Q: What surface does this nanobody cover on its target, a peptidase S24/S26A/S26B/S26C domain-containing protein from Flavobacteriaceae?

The target is: MDEIIHYKKKNKLSWNTLAECLPISGDSLRIAFKRNSVDQYYINTIKTHFEISNKIEQKKSSNTKEDNFKGIPSYTTDISNHIKTSFSDVLEIPEFYVNYKPFNDCTAYVNIYGDNMLPKYGNGDRLAIKQIFNLDVLIWGETYLVVTNGNANNLRTFKDVHPHKEFDKIILRATNPNYAGDIIINKTDILSMFIIKGKISHNFI

The starting binder is: EVQLVESGGGLVQTGDSLRLSCAASGSEFSVTIGAWFRQAPGKQRELVARVNFLMDIEYADFAKVRFTISRDTAKQTVYLQMSSLRPEDTAVYYCAVQARADIYWGQGTQVTVSS

In silico complex, binder last:
């Protein structure tokens, strides 16, 4: 739609001229553009007739104002066995997007696997995660995705976070009591941390 | 509404180092993926390196030894440390970031390596 307005302005075309390829008047086309209600078929017809590129209004900049929100990306990568696969021409391609307004401040959706976080989270749950930045203000007992450097064994794991007697450390604990062995890590070894805002769970079928 | 501010390019000599920075601002959403691309005159734009929100990194073959991508998640900034620069590294370097569902590109910063 913006490409057509840019083309019209650049080439000093009237609305009547743009509407030559359409079954509506130039005035009707003008009103529809003003109201942002132009039929997509008409848009495509104009672009085809005048050979208008979708790139006309974007000169060099990639700072494009968002005009169509798809939702928050969901990735299929297994965090516990993460092996990065290459993407040929773009950054990382998500499996799908989730547009659920209460979680649209989240960073991503990711899967959790295994039973070590039962009963909070089960195998195959899709978790909405939001990055946190202040590690001095953690919600104790809550589940976080924790990403560490090599000093803490390159962890990428969901754990409940508990306070340690040393302020610069935290305790990572599985929710499932059948899993023993707290993990104690230094806060300085944490590369990023994410709180879970919600989940999508599968019923067994 | 993510805005990208690239810096650190310039004219340098063979063997020098440069550090490129790309700061993302104007959004409360985290950058999920940061990347650097480059385009030499008459060539196609090519990936240099990318890093995702789990800190997994991919390098182009030419960059694996001499370049290091990193990010500061608190500042929402992506860095490219370039070492042992060569004349063939002369290009416009573009930052790209993904935030939410959208990919944003910087304006580009010129790196010129003289012999």
């Amino acid at each position: 739609m913006d490409e057509i307005i840019h083309y019209k302005k650049k080439n000093k075309l009237s609305w009547n001229t743009l509407a030559e390829c359409l079954p509506i008047s130039g005035d009707s086309l003008r009103i529809a553009f003003k109201r942002n209600s132009v039929d997509q078929y008409y848009i495509n017809t104009i672009k085809t007739h005048f050979e208008i590129s979708n790139k006309i209004e974007q000169k060099k900049s990639s700072n494009t104002k968002e005009d169509n929100f798809k939702g928050i990306p969901s990735y299929t990568t297994d965090i516990s066995n993460h092996i990065k696969t290459s993407f040929s021409d773009v950054l990382e391609i998500p499996e799908f997007y989730v547009n659920y307004k209460p979680f649209n401040d989240c960073t991503a959706y990711v899967n959790i696997y295994g039973d070590n976080m039962l009963p909070k989270y089960g195998n195959g749950d899709r978790l909405a995660i939001k990055q946190i930045f202040n590690l001095d203000v953690l919600i104790w007992g809550e589940t976080y995705l924790v990403v560490t450097n090599g000093n803490a064994n390159n962890l990428r794991t969901f754990k409940d976070v508990h306070p340690h007697k040393e302020f610069d450390k935290i305790i990572l604990r599985a929710t499932n009591p059948n899993y023993a062995g707290d993990i104690i890590i230094n806060k300085t070894d944490i590369l990023s941390m994410f709180i879970i805002k919600g989940k999508i769970s599968h019923n067994f079928i | 509404e993510v805005q990208l501010v690239e810096s650190g390019g310039g004219l340098v000599q063979t063997g020098d180092s440069l550090r490129l920075s790309c700061a993302a601002s104007g959004s409360e959403f985290s950058v999920t993926i940061g990347a650097w691309f480059r385009q030499a005159p008459g060539k196609q734009r090519e990936l240099v390196a990318r890093v995702n929100f789990l800190m997994d990194i991919e390098y182009a073959d030419f960059a694996k030894v001499r370049f290091t991508i990193s990010r500061d998640t608190a500042k929402q900034t992506v860095y490219l440390q370039m070492s042992s620069l060569r004349p063939e590294d002369t290009a416009v370097y573009y930052c790209a970031v993904q935030a939410r569902a959208d990919i944003y590109w910087g304006q580009g910063t010129q790196v010129t390596v003289s012999s």

A: It covers several strands and their neighboring loops. The target's strands offer the largely nonpolar Tyr75, Val110, Val147, Leu191 and Phe194, along with Arg156, and a loop presents Leu91 and Glu92. All structures and binding effects here are computed, and none is measured. Numbering runs sequentially along each chain, without an antibody scheme.

Q: The starting binder is our incumbent, the best so far. How does a mutant with tyrosine in place of Ala35, in CDR1, compare?

A: Predicted binding is essentially unchanged, so the swap is dropped. Alanine only grazes target Leu91, while tyrosine rests against it. The binder shifts and also reaches target Tyr75, Val90 and Ile129 in new ways, without evident benefit.

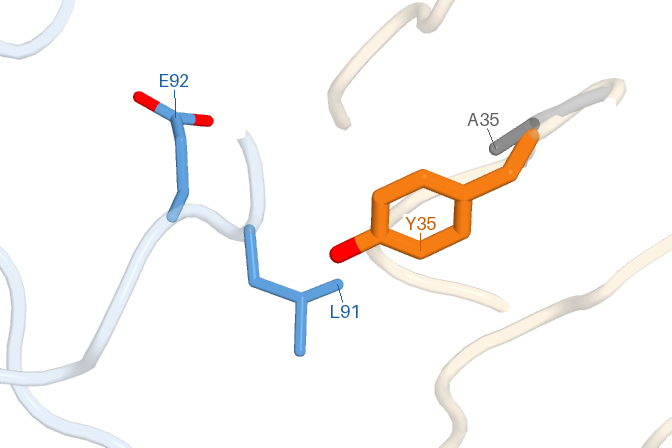
Tyrosine in place of Ala35 near target Leu91 and Glu92, with the old side chain gray, the new orange and target residues blue. Dashes in these pictures mark polar contacts in a single prediction; the discussion ignores those that don't recur across predictions.

Q: What about alanine in place of Asn52 in CDR2, with glutamate in place of Asp102 in CDR3?

A: The pair is computed to be unfavorable. Asn52 only brushes target Glu92, and Asp102 has no lasting contact. The mutant cannot be placed reliably, so contacts leave the loss unexplained.

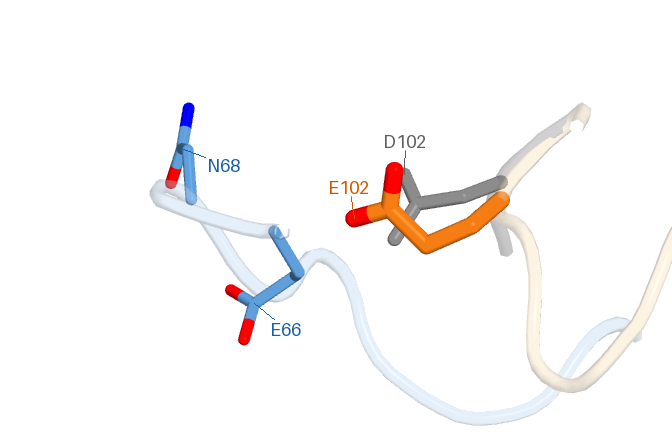
Glutamate in place of Asp102, overlaid on the earlier pose near target Glu66 and Asn68.

Q: And arginine in place of Asn52, with isoleucine in place of Leu54, both in CDR2?

A: Predicted binding is sharply reduced. Leu54 lies against target Ile79 and hydrogen-bonds through its backbone to target Arg156, but the mutant has no dependable pose. Arginine's bulk or isoleucine's branching near the backbone may disturb the loop.

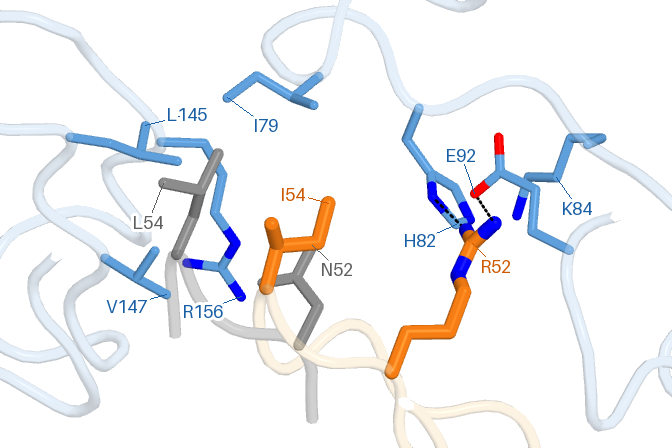
Arginine in place of Asn52 and isoleucine in place of Leu54, with target Ile79, Glu92 and Arg156.

Q: In CDR1, what comes of valine in place of Ile33 and methionine in place of Gly34?

A: Predicted binding is improved, and this mutant becomes the incumbent. Valine keeps isoleucine's contacts with target Leu91 and Glu92, and position 34 has no steady partner either way. The pose shifts: binder Asn52 meets target Glu92 and binder Gln98 meets target Leu91, while binder Thr73 loses its hydrogen bond to target Gln131. The gain may come from this reseating, though neither swap can be credited alone.

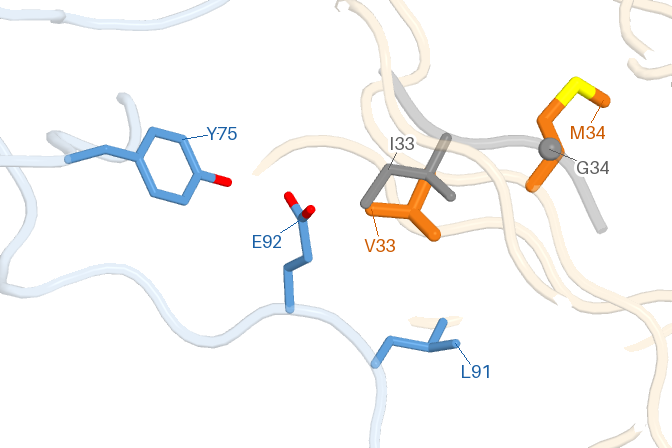
Valine in place of Ile33 and methionine in place of Gly34, with target Tyr75, Leu91 and Glu92.

Q: How about glycine in place of Ser30 in CDR1, plus phenylalanine in place of Met55 and glutamate in place of Asp56 in CDR2?

A: The combination is computed to be favorable and is carried forward. Glycine gives up serine's hydrogen bond to target Thr107. Phenylalanine retains target Leu191 but loses Val147. Aspartate's salt bridge to target Arg156 disappears, and glutamate sits near the similarly charged target Glu92. Those changes look costly, so gains elsewhere may compensate: binder Phe29 engages target Asp105 and Thr107, and binder Thr73 meets target Phe133.

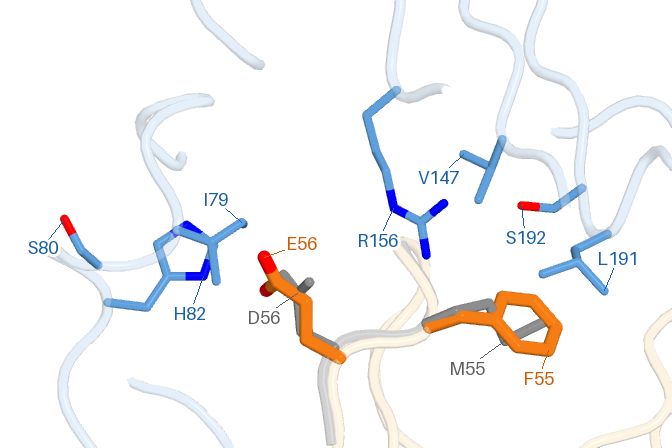
Phenylalanine in place of Met55 and glutamate in place of Asp56, with target Val147, Arg156 and Leu191.

Q: What does leucine in place of Thr32 do in CDR1?

A: Predicted binding is improved, giving a new incumbent. Leucine keeps threonine's contact with target Thr107 and extends to Tyr75, whose ring plausibly suits a longer nonpolar side chain. Binder Val31 gains a backbone hydrogen bond to target Gln131, and binder Phe55 and Ala96 reach target Val147 and Val90 respectively, although binder Val33 leaves target Leu91.

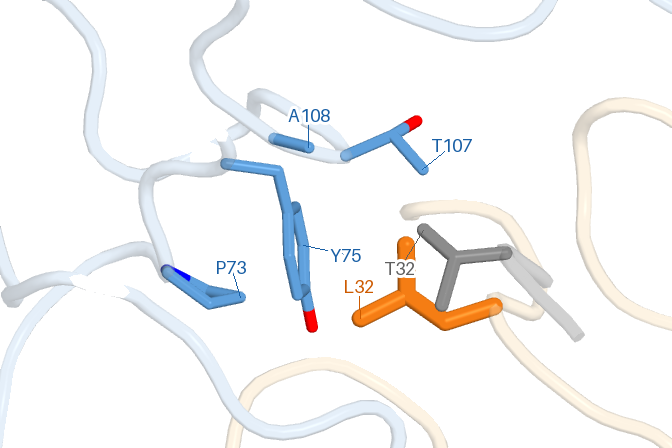
Leucine in place of Thr32, with target Tyr75 and Thr107.

Q: And aspartate in place of Val97, in CDR3?

A: That swap is computed to be strongly unfavorable. Valine hardly reaches target Val90, and the mutant has no trustworthy pose. So faint a contact explains little; perhaps the charge unsettles the nanobody's own packing.

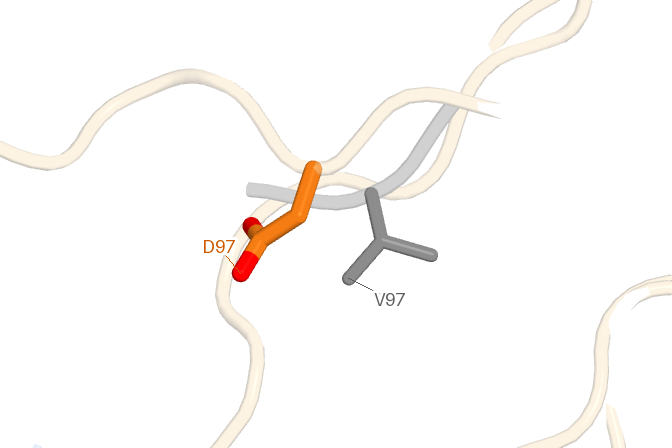
Aspartate in place of Val97, with no target residue close enough to draw.

Q: What about isoleucine in place of Val31 in CDR1, with alanine in place of Leu54?

A: Predicted binding is greatly reduced. Both positions keep their backbone hydrogen bonds, but alanine loses leucine's contact with target Ile83. The binder shifts, separating its Leu32 from target Tyr75 and breaking the salt bridge from its Arg50 to target Glu92. Lost nonpolar bulk is a plausible cause, though isoleucine may contribute.

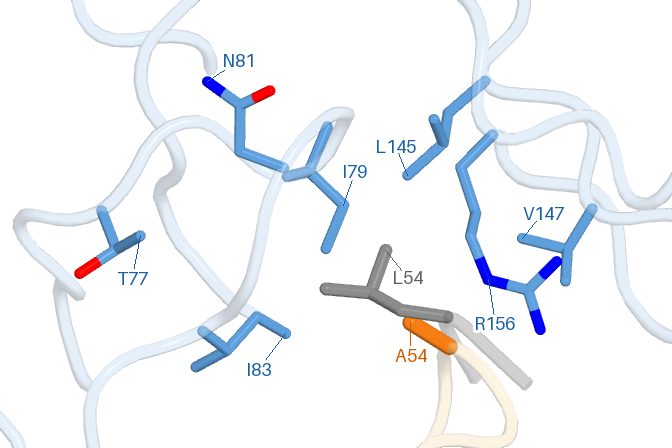
Alanine in place of Leu54, with target Ile79, Ile83 and Arg156.

Q: Suppose there is aspartate in place of Asn52, tryptophan in place of Leu54 and, in CDR3, histidine in place of Arg100?

A: Together they are computed to be very unfavorable. Aspartate brings negative charge beside target Glu92. Tryptophan trades target Ile83 for Thr77, Leu145 and packing against Arg156, and the pose moves. Histidine keeps target Ile72, loses Phe69, and hydrogen-bonds to the target backbone at Cys106 instead of Asn104. Repulsion, excess bulk or arginine's lost reach could each matter.

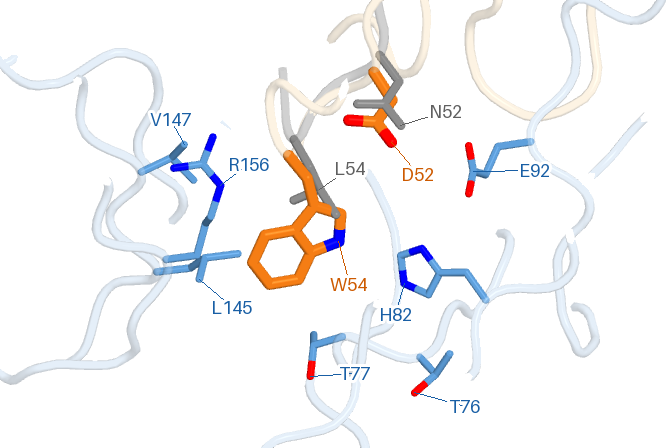
Aspartate in place of Asn52 and tryptophan in place of Leu54, with target Thr77, Glu92, Leu145 and Arg156.

Q: How does leucine in place of Phe53 fare, in CDR2?

A: Predicted binding is reduced. Phenylalanine nestles among target Tyr75, Ile83, Val110 and Phe194. Leucine keeps the backbone hydrogen bond to target Ser192 but, of that cluster, holds only Phe194. The broad ring appears to fill this hydrophobic site better.

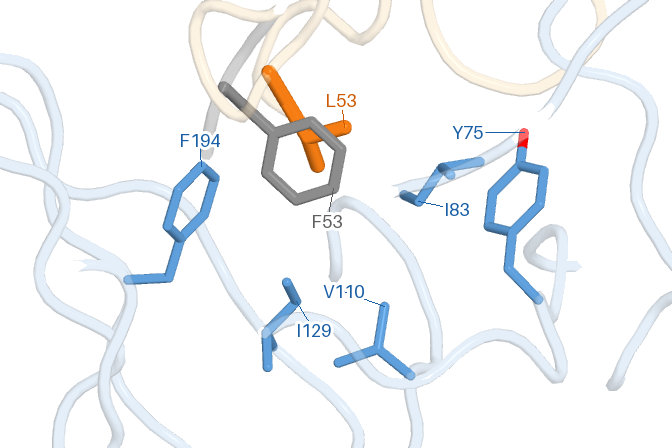
Leucine in place of Phe53, with target Tyr75, Ile83, Val110 and Phe194.

Q: And glycine in place of Phe29 in CDR1, with asparagine in place of Leu54?

A: This mutant is computed to be far less favorable. In the incumbent, Phe29 leans on target Asp105 and Leu54 on target Ile83; the mutant's placement is too uncertain to compare. Polar asparagine may suit that nonpolar neighbor poorly, and glycine may loosen CDR1.

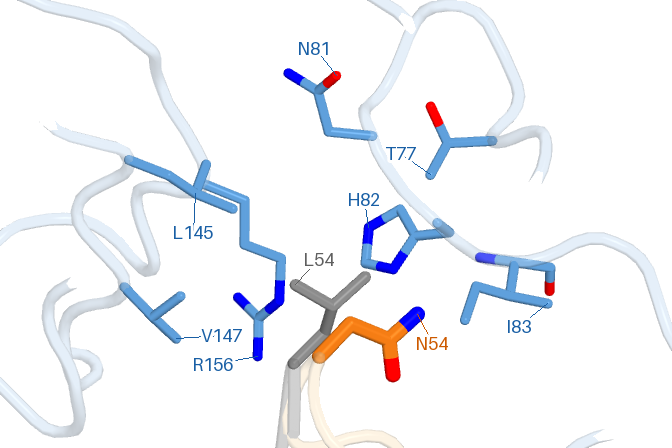
Asparagine in place of Leu54, overlaid on the earlier pose near target Ile83, Leu145 and Arg156.

Q: Within CDR2, what about histidine in place of Asn52, valine in place of Phe55 and valine in place of Glu58?

A: Predicted binding is reduced by a wide margin. Position 52 loses its faint contacts, and 58 has no steady ones before or after. Val55 abandons target Val147 and Leu191 and merely skims Arg156. The pose shifts, and binder Phe53 loses target Val110 and Ser192. The smaller residue at 55 is a likely culprit, but this mutant does not isolate it.

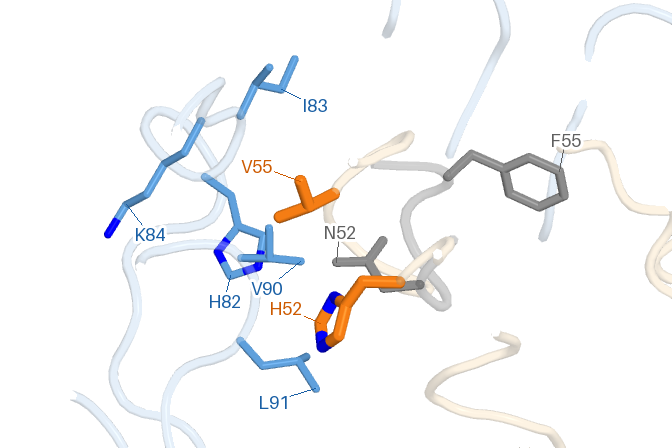
Histidine in place of Asn52 and valine in place of Phe55, with the old binder overlaid on the new pose near target His82, Ile83 and Val90.

Q: What happens with threonine in place of Gly30, threonine in place of Leu32 and leucine in place of Glu56?

A: Predicted binding is about unchanged, and the incumbent stays. Thr30 loses glycine's light contacts, and Thr32 only brushes target Tyr75 and Thr107. Leu56 forfeits the hydrogen bonds that glutamate now makes to target His82 and the Ile83 backbone, but removes the charge near Glu92. That relief, or new CDR1 contacts with target Leu91, Lys130 and Phe133, may offset losing Leu32.

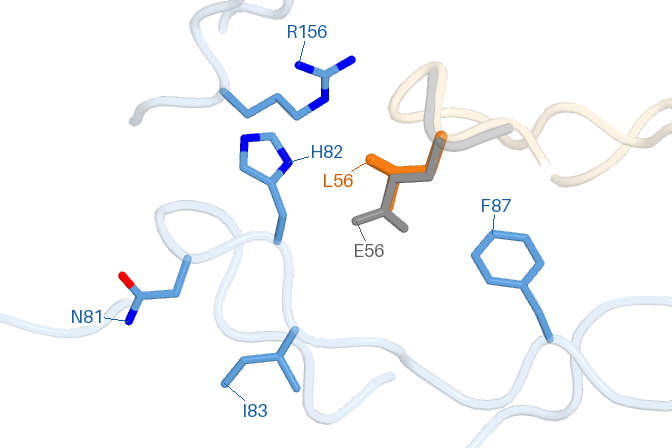
Leucine in place of Glu56, with target His82, Ile83 and Arg156.

Q: What about glycine in place of Phe55?

A: It is computed to be highly unfavorable. Glycine removes the ring that covers target Val147 and Leu191, and no reliable pose emerges. This suggests a need for hydrophobic bulk, though added flexibility could also hurt.

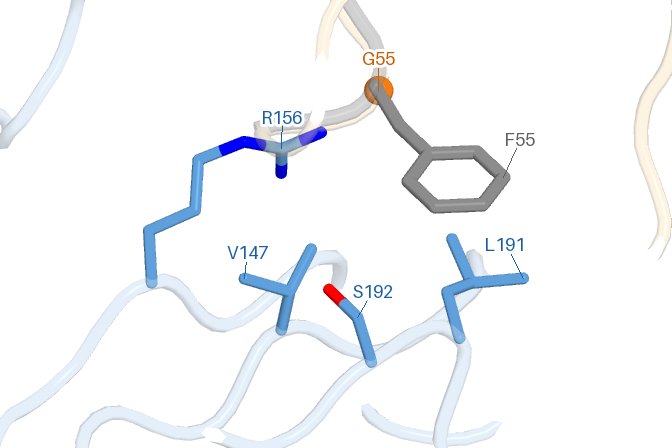
Glycine in place of Phe55, overlaid on the earlier pose near target Val147 and Leu191.

Q: And serine in place of Phe29?

A: The swap leaves predicted binding roughly unchanged and is not kept. Serine loses the ring's contact with target Asp105 but preserves the backbone hydrogen bond to target Thr107, so the ring seems dispensable.

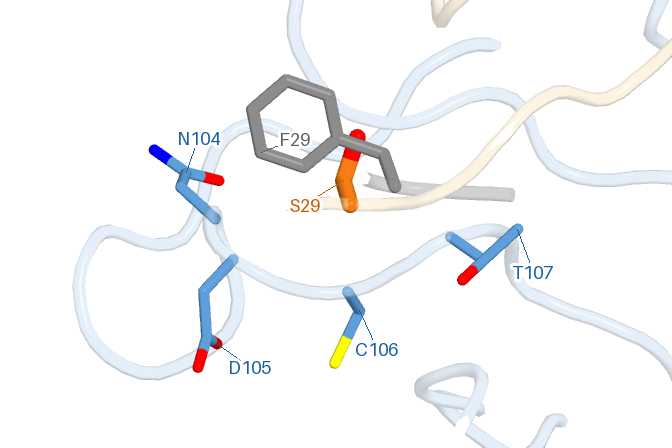
Serine in place of Phe29, with target Asp105 and Thr107.

Q: Which design is best overall?

A: The incumbent carrying Gly30, Leu32, Val33, Met34, Phe55 and Glu56. Its predicted binding is much improved over the start, and its interface is modelled with confidence.

Its sequence is: EVQLVESGGGLVQTGDSLRLSCAASGSEFGVLVMAWFRQAPGKQRELVARVNFLFEIEYADFAKVRFTISRDTAKQTVYLQMSSLRPEDTAVYYCAVQARADIYWGQGTQVTVSS

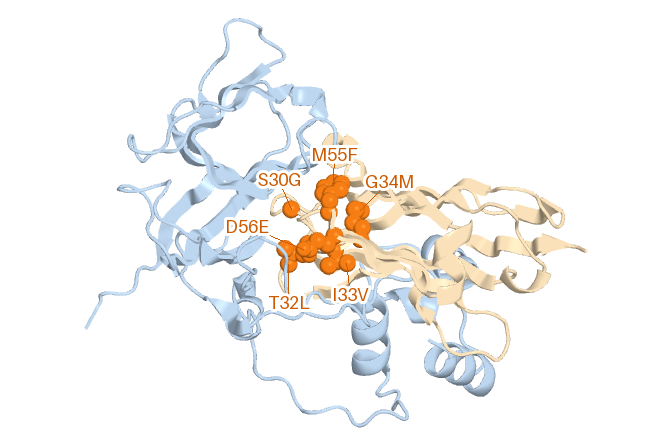
The final complex, with the target pale blue, the binder pale orange and side chains that differ from the start as orange spheres.

Q: So what does this target want from a binder?

A: The predictions favor a hydrophobic CDR2: an aromatic ring at 53 for target Tyr75, Ile83, Val110 and Phe194, leucine at 54 for target Ile83, and a large nonpolar residue at 55 for target Val147 and Leu191. In CDR1 they favor leucine at 32, against target Tyr75, and tolerate serine at 29. Around this core, binder Arg50 pairs with target Glu92, and CDR3 covers target Phe69, Ile72, Val90 and Leu91.

They disfavor shrinking 53 or 55 and placing aspartate at 97. Every mutant altering Asn52 or Leu54 also has reduced predicted binding, so keeping both is prudent, although neither is ever swapped alone.